# Mutating a minibinder against a Nocardiaceae acyl-CoA thioesterase

The target was an acyl-CoA thioesterase from Nocardiaceae, possibly a single domain of the enzyme. The site comprised an exposed β-strand edge, the helix beside it and nearby loops.

Target sequence: MGKTYTCEIEVRWADFDQLGHVNNVKYLEYAQEARIRFFSACLHEAFGRRESRMVIRKNEIEYLRPYDDLTEPLYIDIELTNIGRTSYTVRHRMHSAAGVVFAQAEAVMVNFDPRTGTSIPLSGGERAALLDYLVEESVN

Starting sequence of the 73-residue binder: HARKIEREFEVYLPPGEYHQFFTDAQYSIAKQFPRVRKLRMSLDDNHIHVILEGIDKDGEEYIVEENIRLIPQ

This is the structural model for those sequences.
């Protein structure tokens, strides 16, 4: 089993809508924040000084249960479910301390050169860093 | 039985901005519709495809399909 990266998201009063639930848009923001923290903490050294950017090509999110209790911390688990030639797939699980899952997301991240508009193969070092977090083979 | 909403439109912008636009579009679509249960979006070259499923205020399921063509500026 590969490693899981977990971070806690600070949910604010302003994130709740009039129904007492976290706004749908906020879950997308939380997922992006978790990916940024994951990259910074776990991948940045391996990806180095390349001028490439990791950009999203595909995103899917399911909202499973409302998060409606500000006194309960919100956590996001990050795991990889696929590593391709130029891309990798990030799974996010947004959950309580007790393990109740509020939302799940998958994002396909592409190693992209913005100057040429093309995707760039992952290097051996980049693949090695990503492999530490791969929990499923490409079949999933 | 789900109500289906279909939308198509075109956006003119430089190709280097396509990925940022895609990211921004996710926030925009998620904000426009109530009680979203699932959102799937993809960018394939110059085409963004959106599938969104939700529950309206009357408790009925609805589906939104949106196609956005990105035209180089």
């Amino acid at each position: 089993m590969g490693k899981t990266y977990t971070c806690e998201i600070e949910v604010r009063w302003a994130d709740f809508d009039q129904l007492g639930h976290v706004n749908n848009v906020k879950y997308l923001e939380y997922a992006q924040e978790a990916r940024i923290r994951f990259f910074s903490a776990c991948l940045h050294e391996a990806f180095g000084r390349r001028e490439s950017r990791m950009v999203i090509r595909k995103n899917e999110i399911e909202y499973l249960r409302p998060y409606d209790d500000l006194t309960e911390p919100l956590y996001i688990d990050i795991e990889l479910t696929n590593i391709g030639r130029t891309s990798y797939t990030v799974r996010h699980r947004m959950h309580s301390a007790a393990g109740v899952v509020f939302a799940q997301a998958e994002a396909v991240m592409v190693n992209f050169d913005p100057r040429t508009g093309t995707s760039i193969p992952l290097s051996g070092g980049e693949r090695a860093a990503l492999l530490d977090y791969l929990v499923e083979e490409s079949v999933n | 039985h789900a109500r289906k909403i279909e939308r198509e439109f075109e956006v003119y912008l430089p190709p280097g901005e396509y990925h940022q636009f895609f990211t921004d579009a996710q926030y925009s679509i998620a904000k426009q519709f109530p009680r979203v249960r699932k959102l799937r979006m993809s960018l394939d070259d110059n085409h963004i495809h959106v599938i969104l499923e939700g529950i309206d205020k009357d408790g009925e399921e609805y589906i939104v399909e949106e196609n956005i063509r990105l035209i180089p500026q």

The binder's second strand paired with the target's backbone from Arg57 to Tyr63, while its first helix stretched from target Val55 and Phe112 across to Val25 and Leu28. All complexes here were modeled, and all binding outcomes were predictions drawn from those models, not measurements. Each trial mutated the incumbent, the best design so far, and was compared with it. Mutations always refer to the binder.

## Trial 1: Phe22Glu and Tyr27His

On the binder's helix, Phe22 lay against target Ile56, Arg57 and Lys58, while Tyr27 covered target Val25, Leu28 and Glu29 and hydrogen-bonded to Gln32. With Phe22Glu and Tyr27His, predicted affinity was far lower. Glu22 only grazed target Ile56 and Arg57, and His27 kept just Val25 and Leu28. Trading large aromatics for smaller, more polar groups probably sacrificed hydrophobic burial.

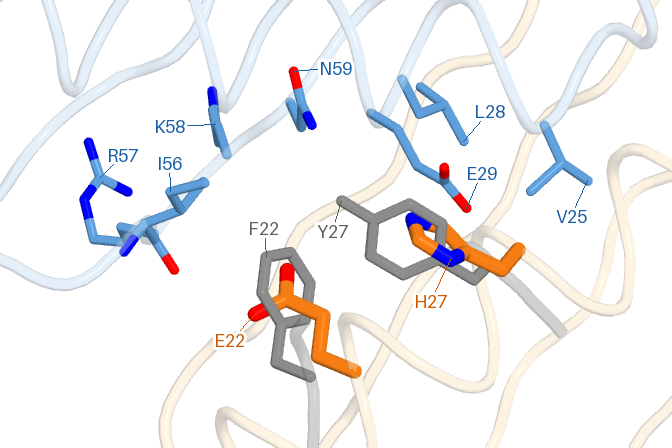
Phe22Glu and Tyr27His, with old side chains gray, new ones orange and target residues blue, including Val25, Leu28, Ile56 and Arg57. Each close-up shows one of several predicted models, with close polar atoms joined by dashes; a bond that most other predictions lack is treated as absent in the text.

## Trial 2: Tyr27Phe and Leu39Lys

Tyr27Phe removed the hydroxyl that reached target Gln32, and Leu39Lys replaced a strand residue resting on target Ile61. The pair was predicted to destabilize the complex severely. Phe27 kept the ring contacts without the hydrogen bond, and Lys39 still paired with and touched Ile61. A charge beside that hydrophobic residue was a plausible cost, though it could not be separated from the missing hydroxyl.

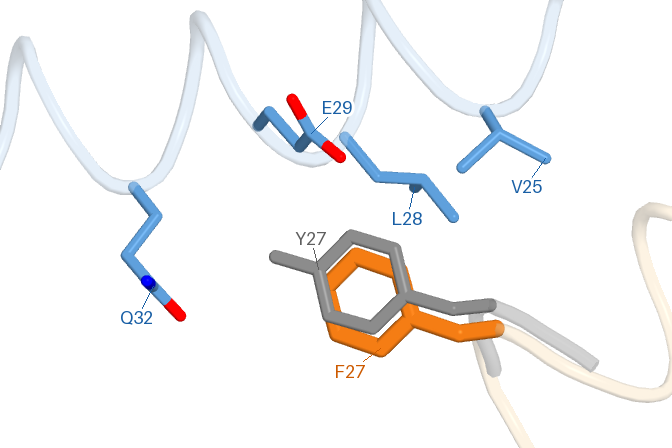
Tyr27Phe with target Val25, Leu28, Glu29 and Gln32.

## Trial 3: Gln26Trp and Met41Val

Gln26Trp and Met41Val both changed hydrogen-bond partners of target Asn59, the methionine bonding through its backbone. This variant was predicted to bind worse. Val41 maintained the pairing, while Trp26 spread over target Leu28 and Asn59 through Ile61 but made no hydrogen bond. The extra surface may not have repaid that loss.

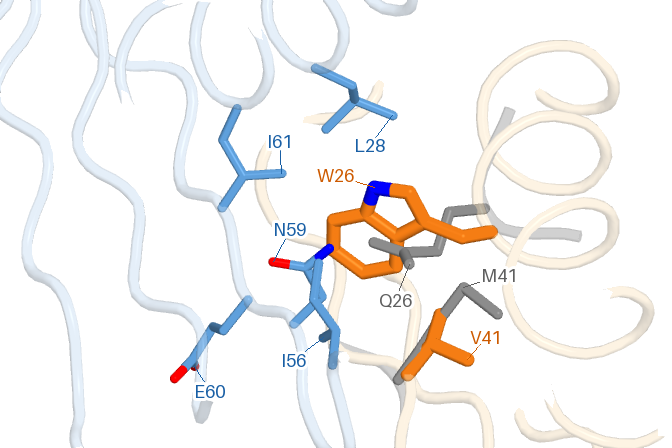
Gln26Trp and Met41Val near target Leu28, Asn59 and Ile61.

## Trial 4: Phe22Tyr and Lys38Phe

Phe22Tyr added a hydroxyl to the ring lying along target Ile56 to Lys58. Lys38Phe replaced a strand lysine that touched target Glu62 and formed a salt bridge with Glu60. Predicted affinity was lower. Tyr22 bonded to the target's Asn59 backbone but left Arg57 and Lys58, and Phe38 met both glutamates without a complementary charge. Either loss could have mattered, even though binder Arg40 picked up a bridge to Glu60.

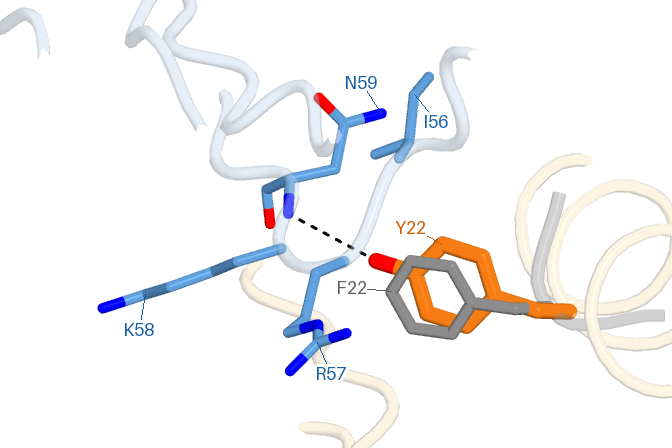
Phe22Tyr beside target Ile56 through Asn59.

## Trial 5: Gln26Asn and Ser42His

Gln26Asn shortened the amide bonded to target Asn59, and Ser42His enlarged a strand residue touching target Lys58. Predicted affinity was essentially unchanged, so the starting design remained the incumbent. Both new residues preserved those interactions, which probably explained the tolerance. New contacts between binder Thr23 and target Ile56 brought no evident net gain.

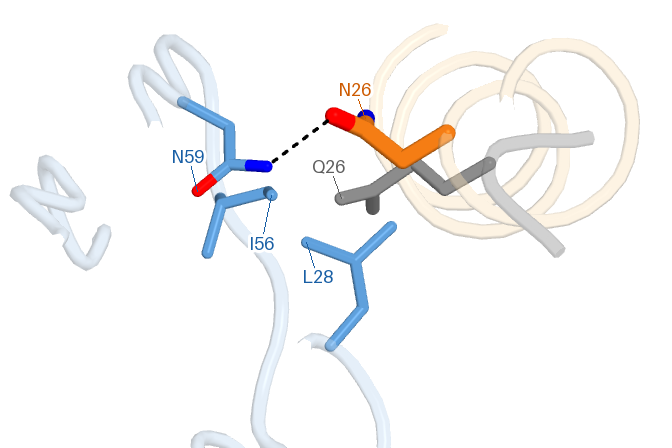
Gln26Asn with target Leu28, Ile56 and Asn59.

## Trial 6: His19Phe and Val36Ala

The binder's helical His19 touched target Val55 and Phe112 and hydrogen-bonded to the Ile56 backbone, while its loop residue Val36 met target Asn24 and Tyr63. His19Phe with Val36Ala was predicted to stabilize the complex, and both were carried forward.

Phe19 nestled among target Val55, Ile56, Arg57 and Phe112. Ala36 kept only Tyr63, but the backbone of binder Pro34 now bonded to Asn24. The largely hydrophobic patch plausibly preferred a nonpolar ring to a hydrogen bond, although the smaller loop residue may also have helped.

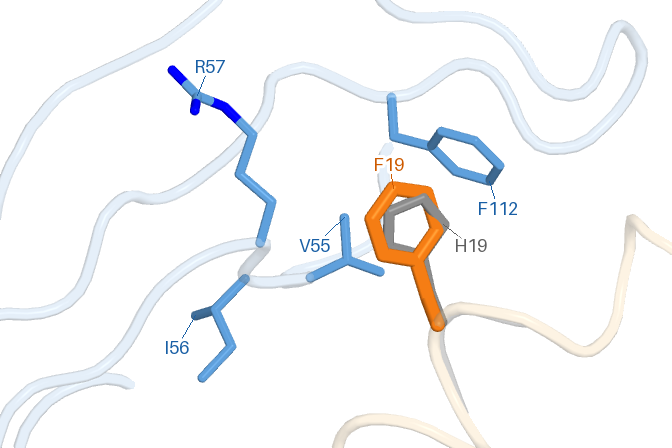
His19Phe among target Val55, Ile56, Arg57 and Phe112.

## Trial 7: Arg35Met and Arg37Asn

Arg35Met changed a loop residue leaning on target Leu19, and Arg37Asn a strand residue paired with target Tyr63. The variant was predicted to bind about as well as the incumbent and was not kept. Met35 scarcely reached Leu19, while Asn37 retained the backbone pairing, suggesting that neither arginine side chain was essential.

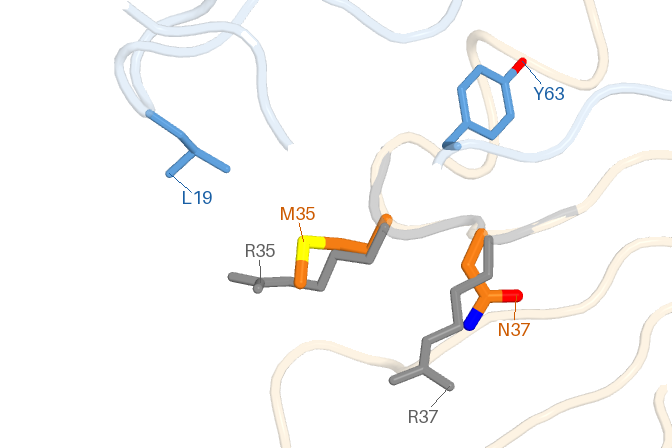
Arg35Met and Arg37Asn with target Leu19 and Tyr63.

## Trial 8: Lys38Tyr and Leu43Asp

Lys38Tyr replaced the lysine bridging to target Glu60, and Leu43Asp the leucine paired with the backbone of target Arg57. Together they were predicted to destabilize the complex. Tyr38 offered Glu60 a hydrogen bond, perhaps a poor substitute for a charge. Asp43 stayed paired, but binder Phe19 lost target Ile56 and Arg57, hinting at a disturbance that reached the helix.

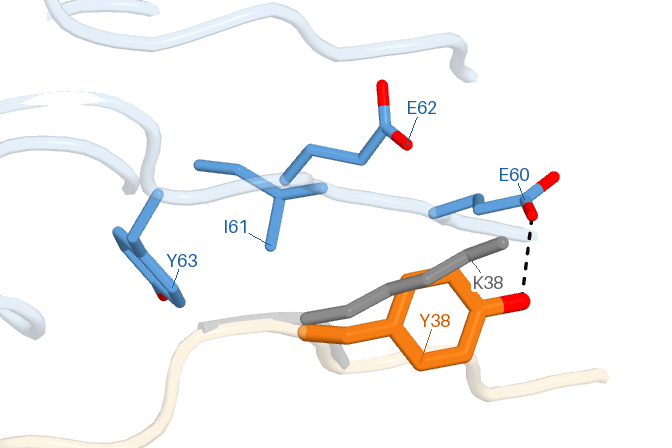
Lys38Tyr alongside target Glu60 through Tyr63.

## Trial 9: Ala30Leu and Ser42Glu

In the incumbent, Ala30 on the helix touched target Asn24 and Val25, and Ser42 touched target Lys58. Predicted affinity was higher with Ala30Leu and Ser42Glu, and this design became the incumbent.

Leu30 spanned target Val25, Leu28 and Tyr63, while Glu42 kept Lys58 and formed a salt bridge with target Arg57. Binder Leu43 also settled against Arg57. Filling the hydrophobic space between the target's helix and strand and matching its basic residues could each have contributed. Binder Tyr27 lost its bond to target Gln32, so that bond appeared dispensable here.

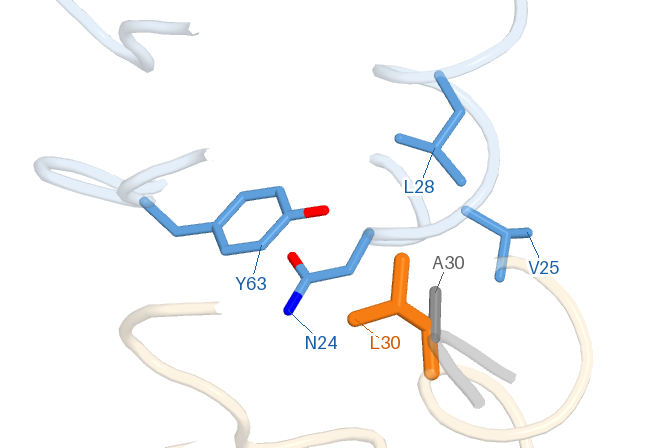
Ala30Leu with target Asn24, Val25, Leu28 and Tyr63.

## Trial 10: Leu39Phe and Leu43Phe

Leu39Phe and Leu43Phe enlarged the strand leucines paired with target Ile61 and Arg57, respectively. The result was predicted to bind worse. Pairing survived and Phe39 gained side-chain contact with Ile61, but Phe43 gave up the equivalent contact with Arg57. Binder Phe19 and Phe22 lost target Ile56 and Lys58, respectively, so the added bulk may have nudged the helix.

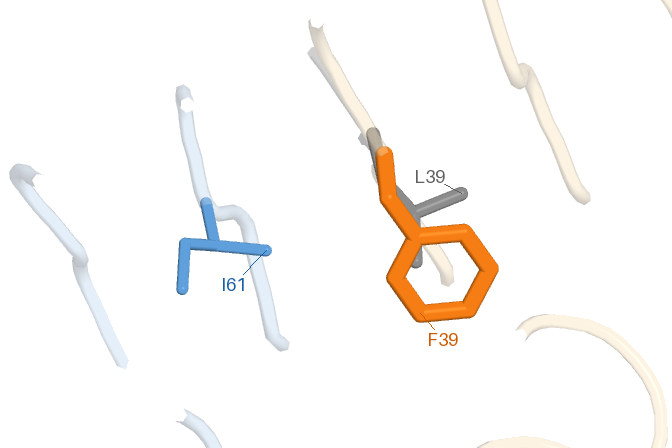
Leu39Phe beside target Ile61.

## Trial 11: Leu39Tyr and Leu43Phe

The same leucines, opposite target Ile61 and Arg57, underwent Leu39Tyr and Leu43Phe. Predicted affinity was much lower than the incumbent's. Tyr39 touched Ile61 as phenylalanine had, and the helix lost the same contacts, plus that of binder Phe19 with Arg57. Only a hydroxyl distinguished this variant from the previous one. Together with Leu39Lys, that suggested position 39 tolerated polar groups poorly.

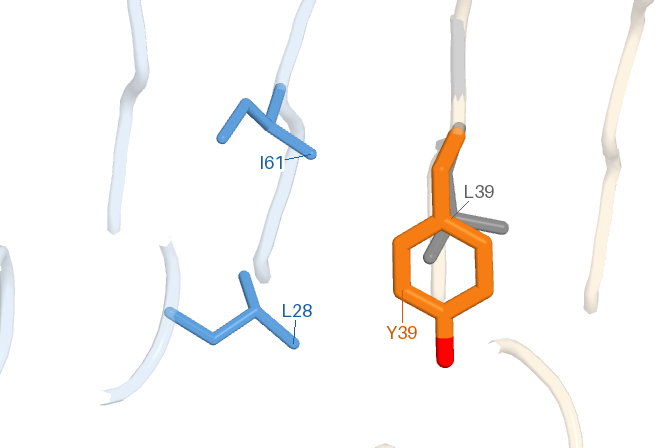
Leu39Tyr with target Leu28 and Ile61.

## Trial 12: Gln26Tyr and Arg40Ala

Gln26Tyr replaced the amide bonded to target Asn59, and Arg40Ala truncated a strand residue lying across target Lys58 and Glu60. These mutations were predicted to destabilize the complex. Tyr26 touched target Leu28 and Asn59 without hydrogen bonding, and Ala40 reached only Glu60. As with tryptophan, a ring at position 26 seemed less suitable than an amide, though the truncation may have shared the cost.

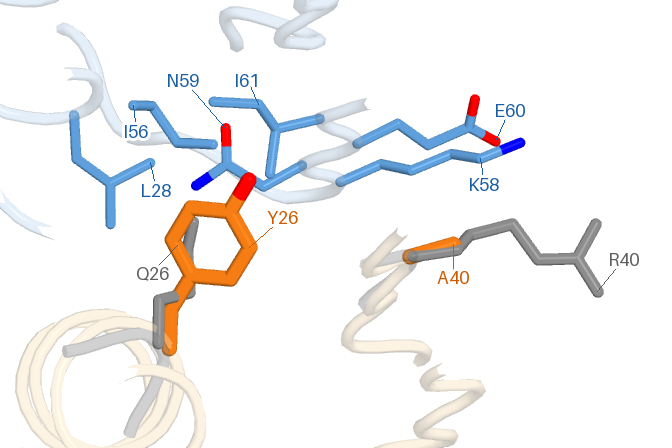
Gln26Tyr and Arg40Ala near target Leu28, Lys58, Asn59 and Glu60.

## Trial 13: Phe19Arg and Lys38His

Phe19Arg exchanged the ring in the patch around target Val55 and Phe112, and Lys38His the salt-bridge partner of target Glu60. The design was predicted to bind worse. Arg19 retained only Val55, while His38 hydrogen-bonded to Glu60 and touched target Glu62. Charge had in effect moved from an acidic surface to a hydrophobic one, probably suiting neither.

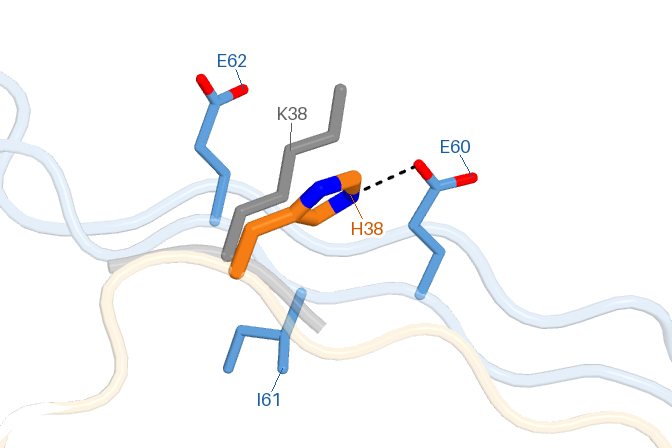
Lys38His with target Glu60, Ile61 and Glu62.

## Trial 14: Arg37Pro and Leu43Ile

Arg37Pro and Leu43Ile altered the ends of the paired strand, opposite target Tyr63 and Arg57. Predicted affinity came out lower. Both positions kept their interactions, and only the contact of binder Phe22 with target Lys58 disappeared, so the contacts explained little. Proline's constrained backbone may have strained the strand.

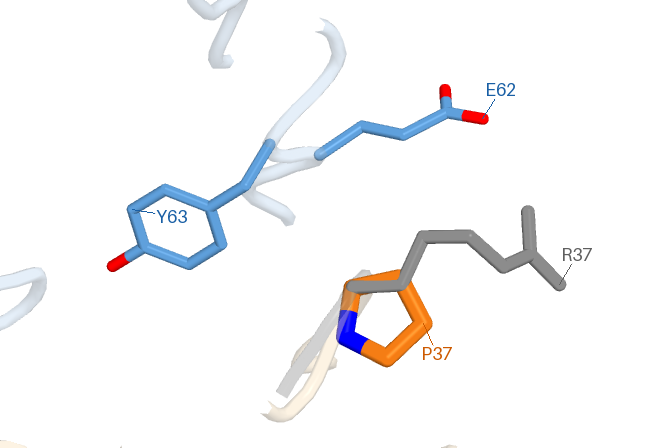
Arg37Pro beside target Glu62 and Tyr63.

## Trial 15: Arg40His and Leu43Gly

Arg40His shortened the side chain over target Lys58 and Glu60, and Leu43Gly removed the one against target Arg57. This combination was predicted to bind worse. His40 hydrogen-bonded to Glu60 but left Lys58, Gly43 kept only backbone pairing, and binder Lys38 lost its salt bridge. Reduced packing and glycine's flexibility could have loosened the strand.

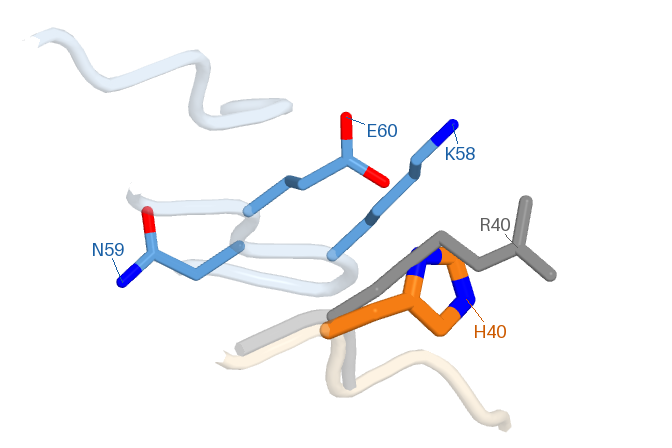
Arg40His with target Lys58, Asn59 and Glu60.

## Trial 16: Lys4Arg and Gln73Val

Lys4Arg, in the first strand, and Gln73Val, at the C terminus, changed residues with no persistent target contact. They left predicted affinity about the same and were not kept. The new side chains did not engage the target either, the likely reason for the indifference.

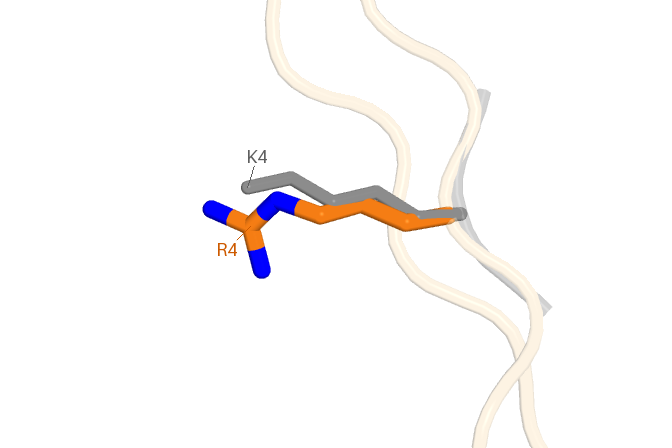
Lys4Arg, with no target residue near enough to show.

## The final design and what the target wants

The best design came from trial 9 and carried His19Phe, Ala30Leu, Val36Ala and Ser42Glu. It was predicted to bind far better than the starting design, with a confidently modeled interface.

Final sequence: HARKIEREFEVYLPPGEYFQFFTDAQYSILKQFPRARKLRMELDDNHIHVILEGIDKDGEEYIVEENIRLIPQ

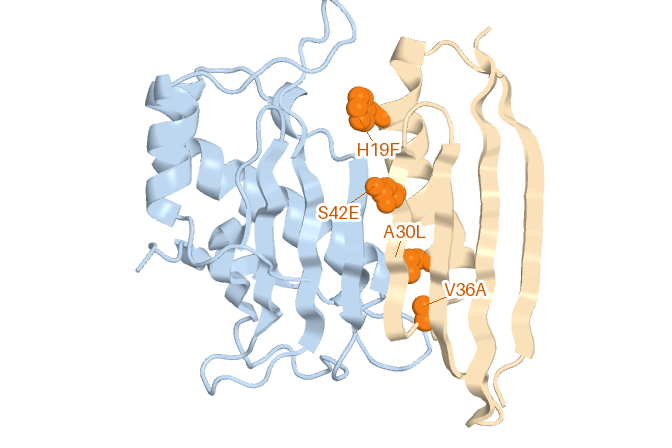
The final complex, with the target pale blue, the binder pale orange and side chains that differ from the start as orange spheres.

Because mutations came in pairs, preferences at single positions remained inferences. The predictions favored a binder strand paired along target Arg57 to Tyr63, with complementary charges: binder Lys38 and Arg40 near target Glu60, and binder Glu42 near target Arg57 and Lys58. Leucine was preferred at binder positions 39 and 43, and a small residue suited loop position 36.

On the binder's helix, they favored Phe19 against target Val55 and Phe112, Phe22 along target Ile56 to Lys58, an amide at position 26 for target Asn59, and Tyr27 and Leu30 over target Val25 and Leu28. They argued against charge at binder positions 19 and 22, aromatics at 26, losing the positive charge at 38 or 40, polar or bulky groups at 39, and proline or glycine in the paired strand.